# Antibody mutations at an acidic surface of a Sulfurovum protein

Binding a surface that mixes carboxylates with hydrophobic side chains poses a chemical problem: covering the nonpolar groups also strips water from the nearby charges, which then need new partners. Here an antibody Fv meets such a site on the peptidoglycan binding-like domain-containing protein of Sulfurovum sp. bin170. All structures, and all judgments of whether a mutation strengthens, weakens or maintains binding, are computed rather than measured.

Target sequence: MNETDFESLKLGCQGSMVLIAQKMLNSIGYQLEENGDFDIKMEQAVRDFQIDSNSLAVNGVIDSETMIAIDTAISLQKAS

Starting design: VH: EVQLVESGGGLVQPGGSLRLSCAASGFTVSNYAMHWVRQAPGKGLEWVASIVPKIDETSYADSVKGRFTISADTSKNTAYLQMNSLRAEDTAVYYCARRQFRRLKYWGQGTLVTVSS VL: DIQMTQSPSSLSASVGDRVTITCRASQSEEIPVAWYQQKPGKAPKLLIYSADRLQSGVPSRFSGSRSGTDFTLTISSLQPEDFATYYCQQSWEYPYTFGQGTKVEIK

The predicted pose of the binder on its target:
Amino acid sequence: MNETDFESLKLGCQGSMVLIAQKMLNSIGYQLEENGDFDIKMEQAVRDFQIDSNSLAVNGVIDSETMIAIDTAISLQKAS
Amino acid sequence: EVQLVESGGGLVQPGGSLRLSCAASGFTVSNYAMHWVRQAPGKGLEWVASIVPKIDETSYADSVKGRFTISADTSKNTAYLQMNSLRAEDTAVYYCARRQFRRLKYWGQGTLVTVSS
Amino acid sequence: DIQMTQSPSSLSASVGDRVTITCRASQSEEIPVAWYQQKPGKAPKLLIYSADRLQSGVPSRFSGSRSGTDFTLTISSLQPEDFATYYCQQSWEYPYTFGQGTKVEIK
Repeated sequence: MNETDFESLKLGCQGSMVLIAQKMLNSIGYQLEENGDFDIKMEQAVRDFQIDSNSLAVNGVIDSETMIAIDTAISLQKAS
Repeated sequence: EVQLVESGGGLVQPGGSLRLSCAASGFTVSNYAMHWVRQAPGKGLEWVASIVPKIDETSYADSVKGRFTISADTSKNTAYLQMNSLRAEDTAVYYCARRQFRRLKYWGQGTLVTVSS
Repeated sequence: DIQMTQSPSSLSASVGDRVTITCRASQSEEIPVAWYQQKPGKAPKLLIYSADRLQSGVPSRFSGSRSGTDFTLTISSLQPEDFATYYCQQSWEYPYTFGQGTKVEIK
């Protein structure tokens, strides 16, 4: 998802988009509370995801490229 | 297909040095976290070191800190473990592994290092 | 450092038995724990990640669970190919640490 209006999700963010990201990361195997609060544990999980993903910047911030990569990882996991 | 092949093990005297290699295929080493895990004969698994080349970060077990250096060479698609000041307790099979989403999913078959007088 | 205390160190079982192996983490926080199977002369093979998620290609008789700081690997009906040594591992913080292993032997 590479949209001009995508608001990055980062440490301190709250809301339904954070909750959705938590559910998506958990489907890959990250153990986040699904509470809609982007906390330190979530930031660490995002950094670990970015480290383990080809060609992503490692900054703990879910931008559009990171969100697309998470969605792709979920799809590849289901195909296997 | 992801493959990891370790080499460079052998017999070495205490105080000596060895460099282990982990040749990778099916992925680019500099894009992933790479790990060394060792297993002494008849014993359990012990994590040794990791490198994240993307962000130039390394970590070491206390038992090897100051003696071992993990590195990666993108041009050879290979990770290395430089082992200096070797001791008898470093005797083990050394595995390299690649992390995938917080787990060590891919492993080599290991290379034996024996440290003996 | 997080210690992983694994029990039992060995067990004997028959084909068809239900086998349960436990690890206890020294910290109370929710942490990612993986389980590995290792056969003699072979590298470890990932079975379970994130405490309870089955790795692709691993038979469904393997399962994992968490209760507080206790992590459990269960084999619902032991098969001949399951005689091996099993390790838990935490990947929450460096140094990554393994349990001491559980050898599952044929009775």

Numbering is sequential along each chain and follows no antibody scheme. In the starting model, heavy-chain CDR-H3 lies across target D48 and D52 and the neighbouring I28, Y30, F49 and A73. CDR-H2 reaches target R47, I51 and V58, while the light chain meets the target around G29 and K41.

## Step 1: heavy-chain Y32R

Heavy-chain Y32R, in CDR-H1, is predicted to be advantageous relative to the starting design. Arginine rests against target D52 as tyrosine does and adds a hydrogen bond to target N54, which loses its bond to heavy-chain N31. A flexible polar side chain may suit this polar edge better than a ring. The mutation is carried forward.

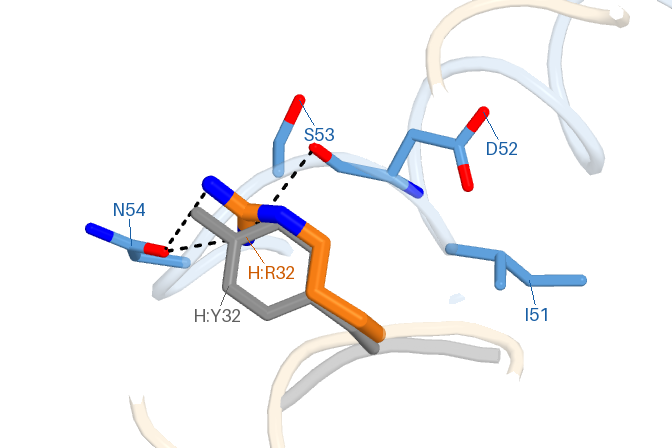
Heavy-chain Y32R beside target D52 and N54, with the old side chain gray, the new one orange and target residues blue. These views use one predicted model apiece and draw its polar contacts as dashes; the description keeps to bonds found in a majority of the models.

## Step 2: heavy-chain R32S

Heavy-chain R32S is predicted to be tolerated. Serine gives up the contacts with target D52 and N54 and only grazes target I51. The arginine's charge and hydrogen bond therefore seem dispensable, and the earlier gain may owe more to removing tyrosine. The best design so far keeps arginine.

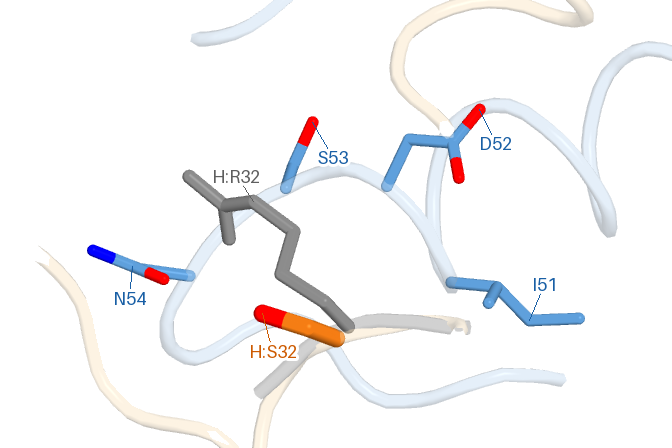
Heavy-chain R32S with target I51, D52 and N54.

## Step 3: heavy-chain R102G

In CDR-H3, heavy-chain R102G is expected to reduce affinity sharply. Arginine lies against target Y30 and A45 and forms a salt bridge with target D48, whereas glycine offers only a backbone hydrogen bond to that aspartate. Heavy-chain R99, F101 and R103 also lose contacts, suggesting that the effect spreads along the loop.

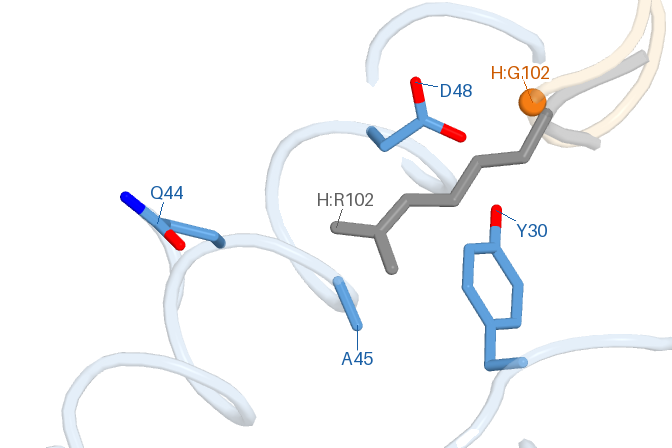
Heavy-chain R102G with target Y30, A45 and D48.

## Step 4: heavy-chain F101K

Heavy-chain F101K, also in CDR-H3, is predicted to be damaging. The backbone hydrogen bond to target D52 survives, but the ring's packing against target Y30, F49, D52 and A73 disappears. Despite the nearby acids, this position appears to need aromatic surface more than positive charge.

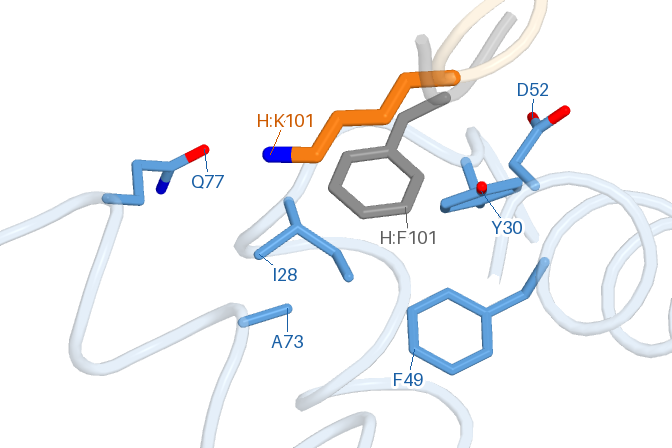
Heavy-chain F101K with target Y30, F49, D52 and A73.

## Step 5: heavy-chain R99N

The CDR-H3 mutation heavy-chain R99N is expected to reduce affinity. A salt bridge to target D52 gives way to a hydrogen bond to target D48, and heavy-chain F101 loses touch with target A73. A short, neutral amide is probably a poorer partner for these carboxylates.

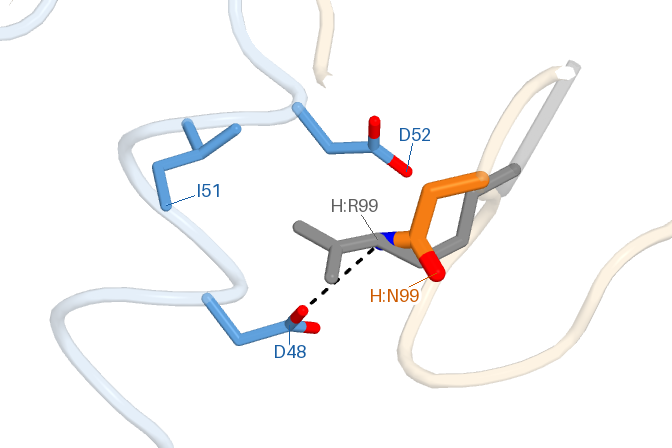
Heavy-chain R99N with target D48, I51 and D52.

## Step 6: heavy-chain R99Y

Heavy-chain R99Y is predicted to be damaging. Tyrosine sits against target D48 and hydrogen-bonds to it, but the salt bridge to target D52 is lost, and heavy-chain F101 parts from target Y30 and A73. Bulk and a hydroxyl apparently cannot replace the charge.

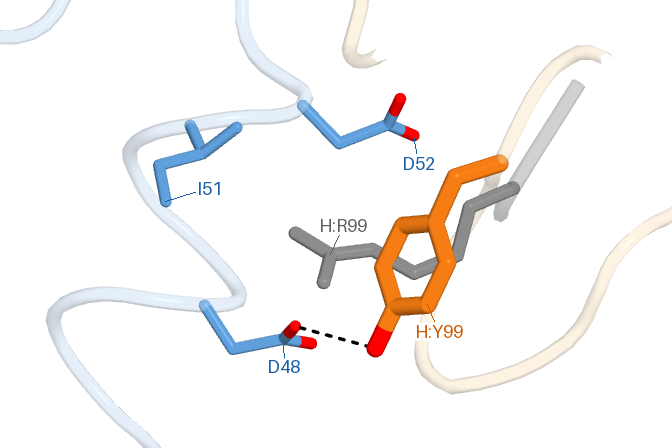
Heavy-chain R99Y with target D48, I51 and D52.

## Step 7: heavy-chain K54L and Q100R

Together, heavy-chain K54L and Q100R are expected to reduce affinity greatly. Beforehand, the CDR-H2 lysine hydrogen-bonds to the backbone of target Q50 and S53, and the CDR-H3 glutamine brushes target D52. A leucine side chain cannot donate such bonds, but the mutant complex is too uncertain to interpret, and neither mutation can be blamed alone.

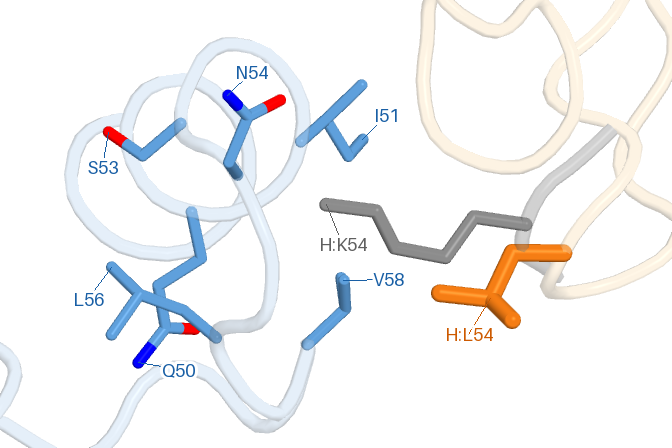
Heavy-chain K54L with target Q50, S53 and L56.

## Step 8: heavy-chain F101Y and R102G

Combining heavy-chain F101Y and R102G is predicted to be damaging. Tyrosine keeps the ring's contacts except with target A73, while glycine again forfeits the salt bridge to target D48 and the contacts with target Y30 and A45. The penalty is milder than for R102G alone, which suggests that tyrosine helps in this background. Neither mutation is kept from this step.

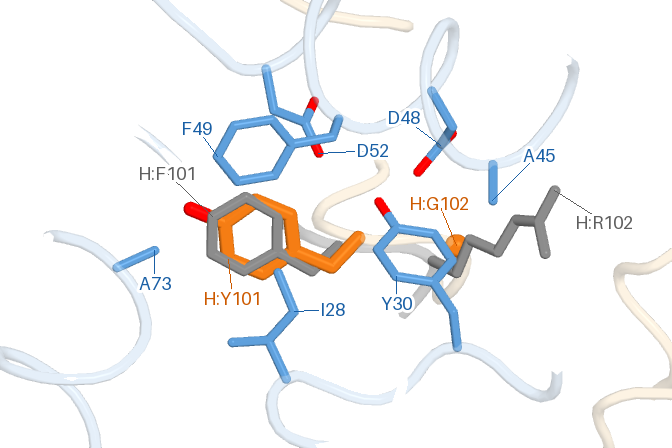
Heavy-chain F101Y and R102G with target Y30, D48, F49 and D52.

## Step 9: light-chain E30D

Light-chain E30D, in CDR-L1, is expected to leave affinity about the same. Either acid makes only glancing contact with target Q31, so shortening the side chain probably costs little. A new backbone hydrogen bond from light-chain I31 to target Q31 brings no evident benefit, and glutamate stays.

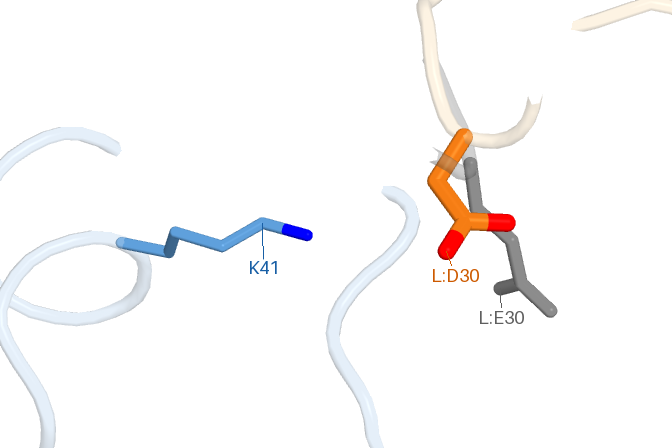
Light-chain E30D with target K41.

## Step 10: heavy-chain N31T and R99Y

Heavy-chain N31T with R99Y is predicted to be severely damaging. The mutations replace a CDR-H1 asparagine resting on target N54 and the arginine paired with target D52. No reliable arrangement of the complex emerges, so the new contacts are unknown. The loss exceeds that from R99Y alone, implying that threonine adds a cost in this combination.

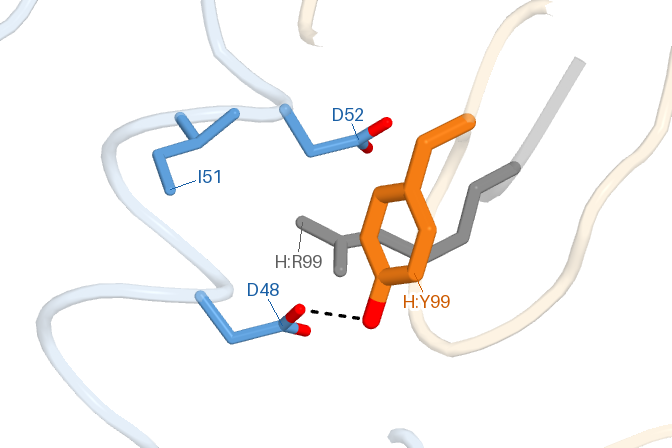
Heavy-chain R99Y with target D48, I51 and D52.

## Step 11: heavy-chain R32L and light-chain P32T

Heavy-chain R32L and light-chain P32T are jointly expected to reduce affinity substantially. Leucine stays against target D52 without the hydrogen bond to target N54, while threonine in CDR-L1 contacts target Q31 more fully than proline does. Heavy-chain F101 loses target Y30, and heavy-chain R102 loses target A45.

Serine gives up the same hydrogen bond harmlessly in step 2, so that loss is an unlikely explanation. A nonpolar group beside a carboxylate or the removal of a loop-stiffening proline could be responsible, but this step cannot separate them.

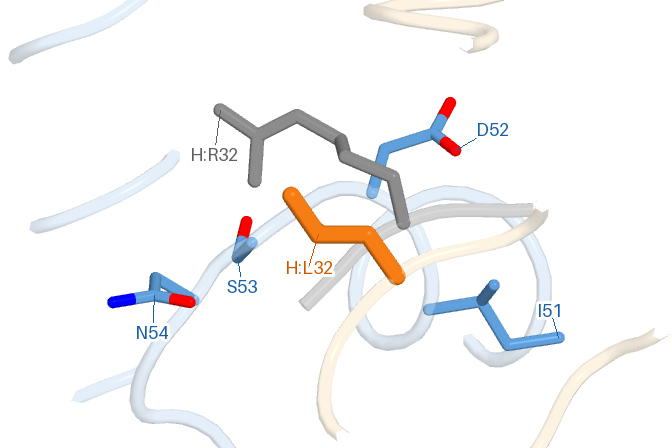
Heavy-chain R32L with target D52 and N54.

## Step 12: heavy-chain K54L and light-chain R53Q

Pairing heavy-chain K54L with light-chain R53Q is predicted to be damaging. Leucine trades hydrogen bonds to the backbone of target Q50 and S53 for faint contact with target L56 and V58. In CDR-L2, arginine bonds to the backbone of target N26 and S27, but glutamine finds no lasting partner. Long cationic side chains suit exposed carbonyls, and either loss could matter.

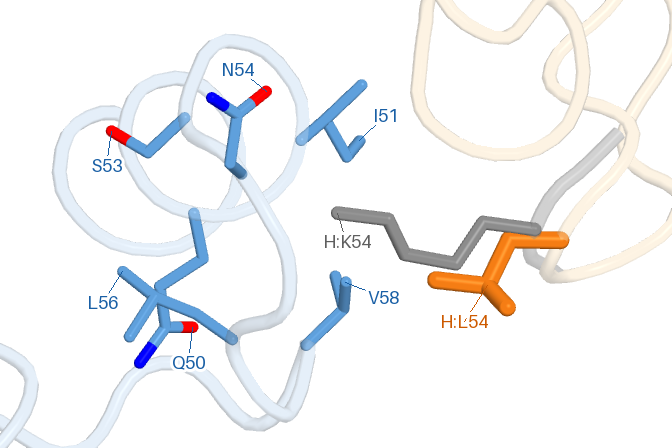
Heavy-chain K54L with target Q50, S53, L56 and V58.

## Step 13: heavy-chain F101Y and light-chain W92L

Heavy-chain F101Y with light-chain W92L is expected to enhance affinity. Tyrosine preserves the phenylalanine's contacts and also reaches target I28, while heavy-chain R102 gains a hydrogen bond to the backbone of target Y30. In CDR-L3, leucine drops the tryptophan's contact with target K41 and makes no steady replacement.

Better seating of CDR-H3 is plausible and agrees with step 8, although neither mutation is tested alone. Both enter the best design so far.

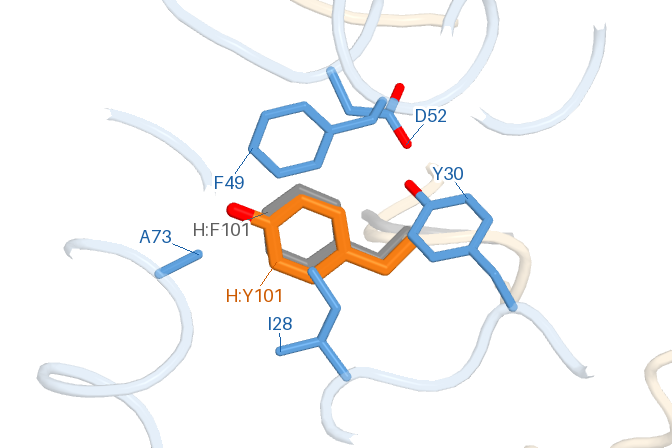
Heavy-chain F101Y with target I28, Y30, F49, D52 and A73.

## Step 14: light-chain E30Y

Light-chain E30Y is predicted to be advantageous. Where glutamate only skims target Q31, tyrosine lies against target E33, and light-chain S50 gains a backbone hydrogen bond to target Q31. The ring may help by adding contact surface and removing a negative charge near a target acid, neither of which aspartate achieves in step 9. The mutation is carried forward.

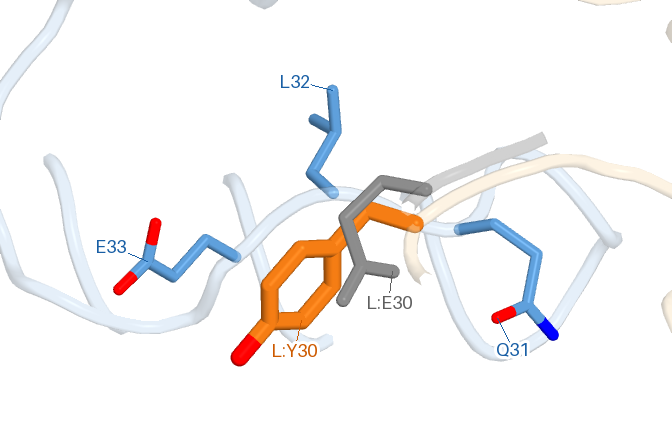
Light-chain E30Y with target Q31, L32 and E33.

## Step 15: heavy-chain R99S

Heavy-chain R99S is expected to reduce affinity. In the best design so far, this arginine forms salt bridges with target D48 and D52, whereas serine scarcely reaches the latter. As with asparagine and tyrosine, the ring at heavy-chain position 101 also loses target A73, so arginine may both balance charge and help position the loop.

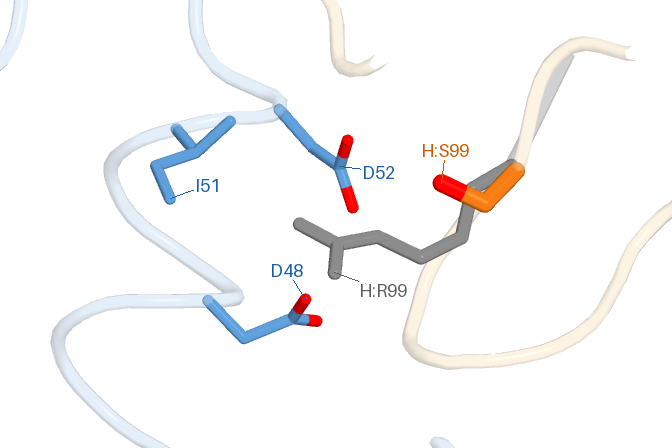
Heavy-chain R99S with target D48, I51 and D52.

## Step 16: heavy-chain Y101P and light-chain S28E

The combination of heavy-chain Y101P and light-chain S28E is predicted to be highly damaging. The tyrosine covers the hydrophobic patch and bonds through its backbone to target D52, while the CDR-L1 serine hardly meets target K41. The mutant cannot be placed reliably on the target. Proline, lacking both an aromatic ring and a backbone NH, is the likelier cause, but its effect is not isolated.

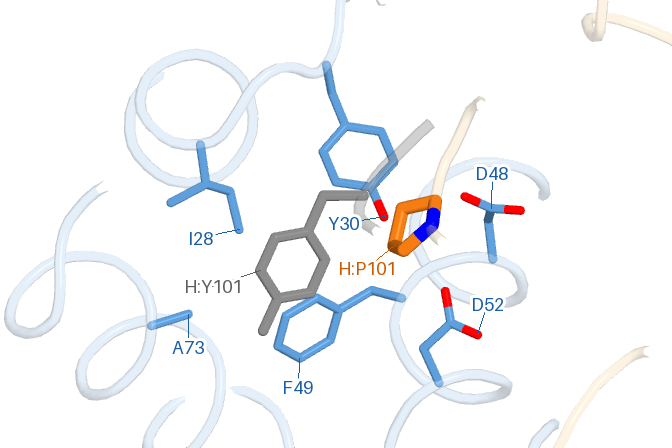
Heavy-chain Y101P with target Y30, F49, D52 and A73.

## Step 17: light-chain Q55E

Light-chain Q55E, in CDR-L2, is predicted to be tolerated. Neither side chain has a persistent contact with the target, so the added charge is probably too distant to matter. The mutation is not retained.

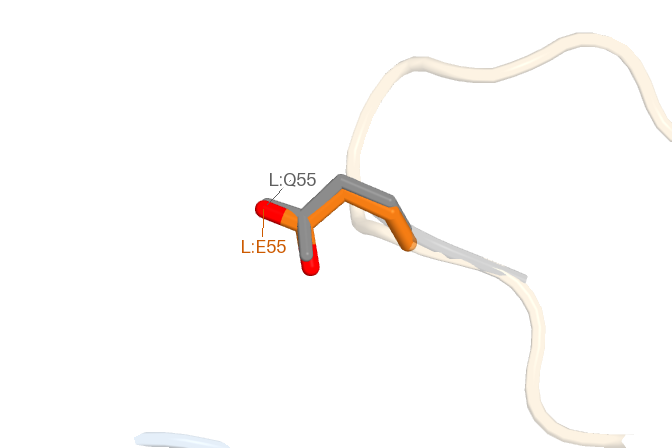
Light-chain Q55E, with no target residue near enough to be drawn.

## Step 18: light-chain S28G

With light-chain S28G, affinity is expected to stay essentially level. Serine's marginal contact with target K41 disappears, apparently at little cost. Added contacts between heavy-chain Y101 and target I28, and between light-chain Y49 and target G29, yield no clear gain, and serine stays.

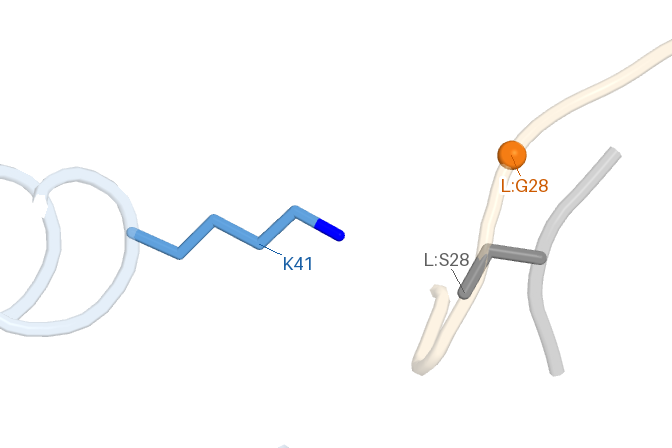
Light-chain S28G with target K41.

## The resulting design

The best design overall comes from step 14 and carries heavy-chain Y32R and F101Y with light-chain E30Y and W92L. It is predicted to bind far better than the starting design, and its interface is modelled with confidence.

Final design: VH: EVQLVESGGGLVQPGGSLRLSCAASGFTVSNRAMHWVRQAPGKGLEWVASIVPKIDETSYADSVKGRFTISADTSKNTAYLQMNSLRAEDTAVYYCARRQYRRLKYWGQGTLVTVSS VL: DIQMTQSPSSLSASVGDRVTITCRASQSEYIPVAWYQQKPGKAPKLLIYSADRLQSGVPSRFSGSRSGTDFTLTISSLQPEDFATYYCQQSLEYPYTFGQGTKVEIK

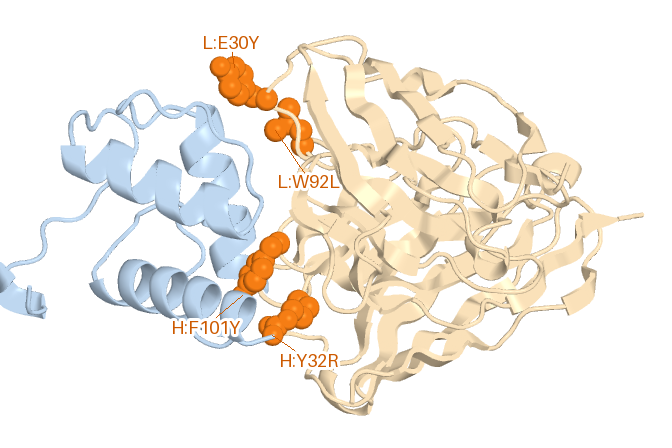
The whole final complex, with the target pale blue, the binder pale orange and side chains that differ from the start as orange spheres.

## What this target wants from a binder

The predictions favor a CDR-H3 that sets an aromatic ring between arginines. Heavy-chain R99 pairs with target D48 and D52, and heavy-chain R102 pairs with target D48 while lying along target Y30 and A45. Heavy-chain position 101 suits phenylalanine or, perhaps better, tyrosine, covering target Y30, F49 and A73 while its backbone bonds to target D52.

Around this core, the predictions favor a polar, nonaromatic residue such as arginine or serine at heavy-chain position 32, and tyrosine over an acid at light-chain position 30. Tryptophan appears unnecessary at light-chain position 92, and light-chain S28G and Q55E make little difference. Keeping heavy-chain N31 and K54 and light-chain P32 and R53 is prudent, though the evidence comes only from paired mutations.

The changes to avoid, on these predictions, are neutral residues at heavy-chain position 99, glycine at heavy-chain position 102, and lysine or probably proline in place of the ring at heavy-chain position 101.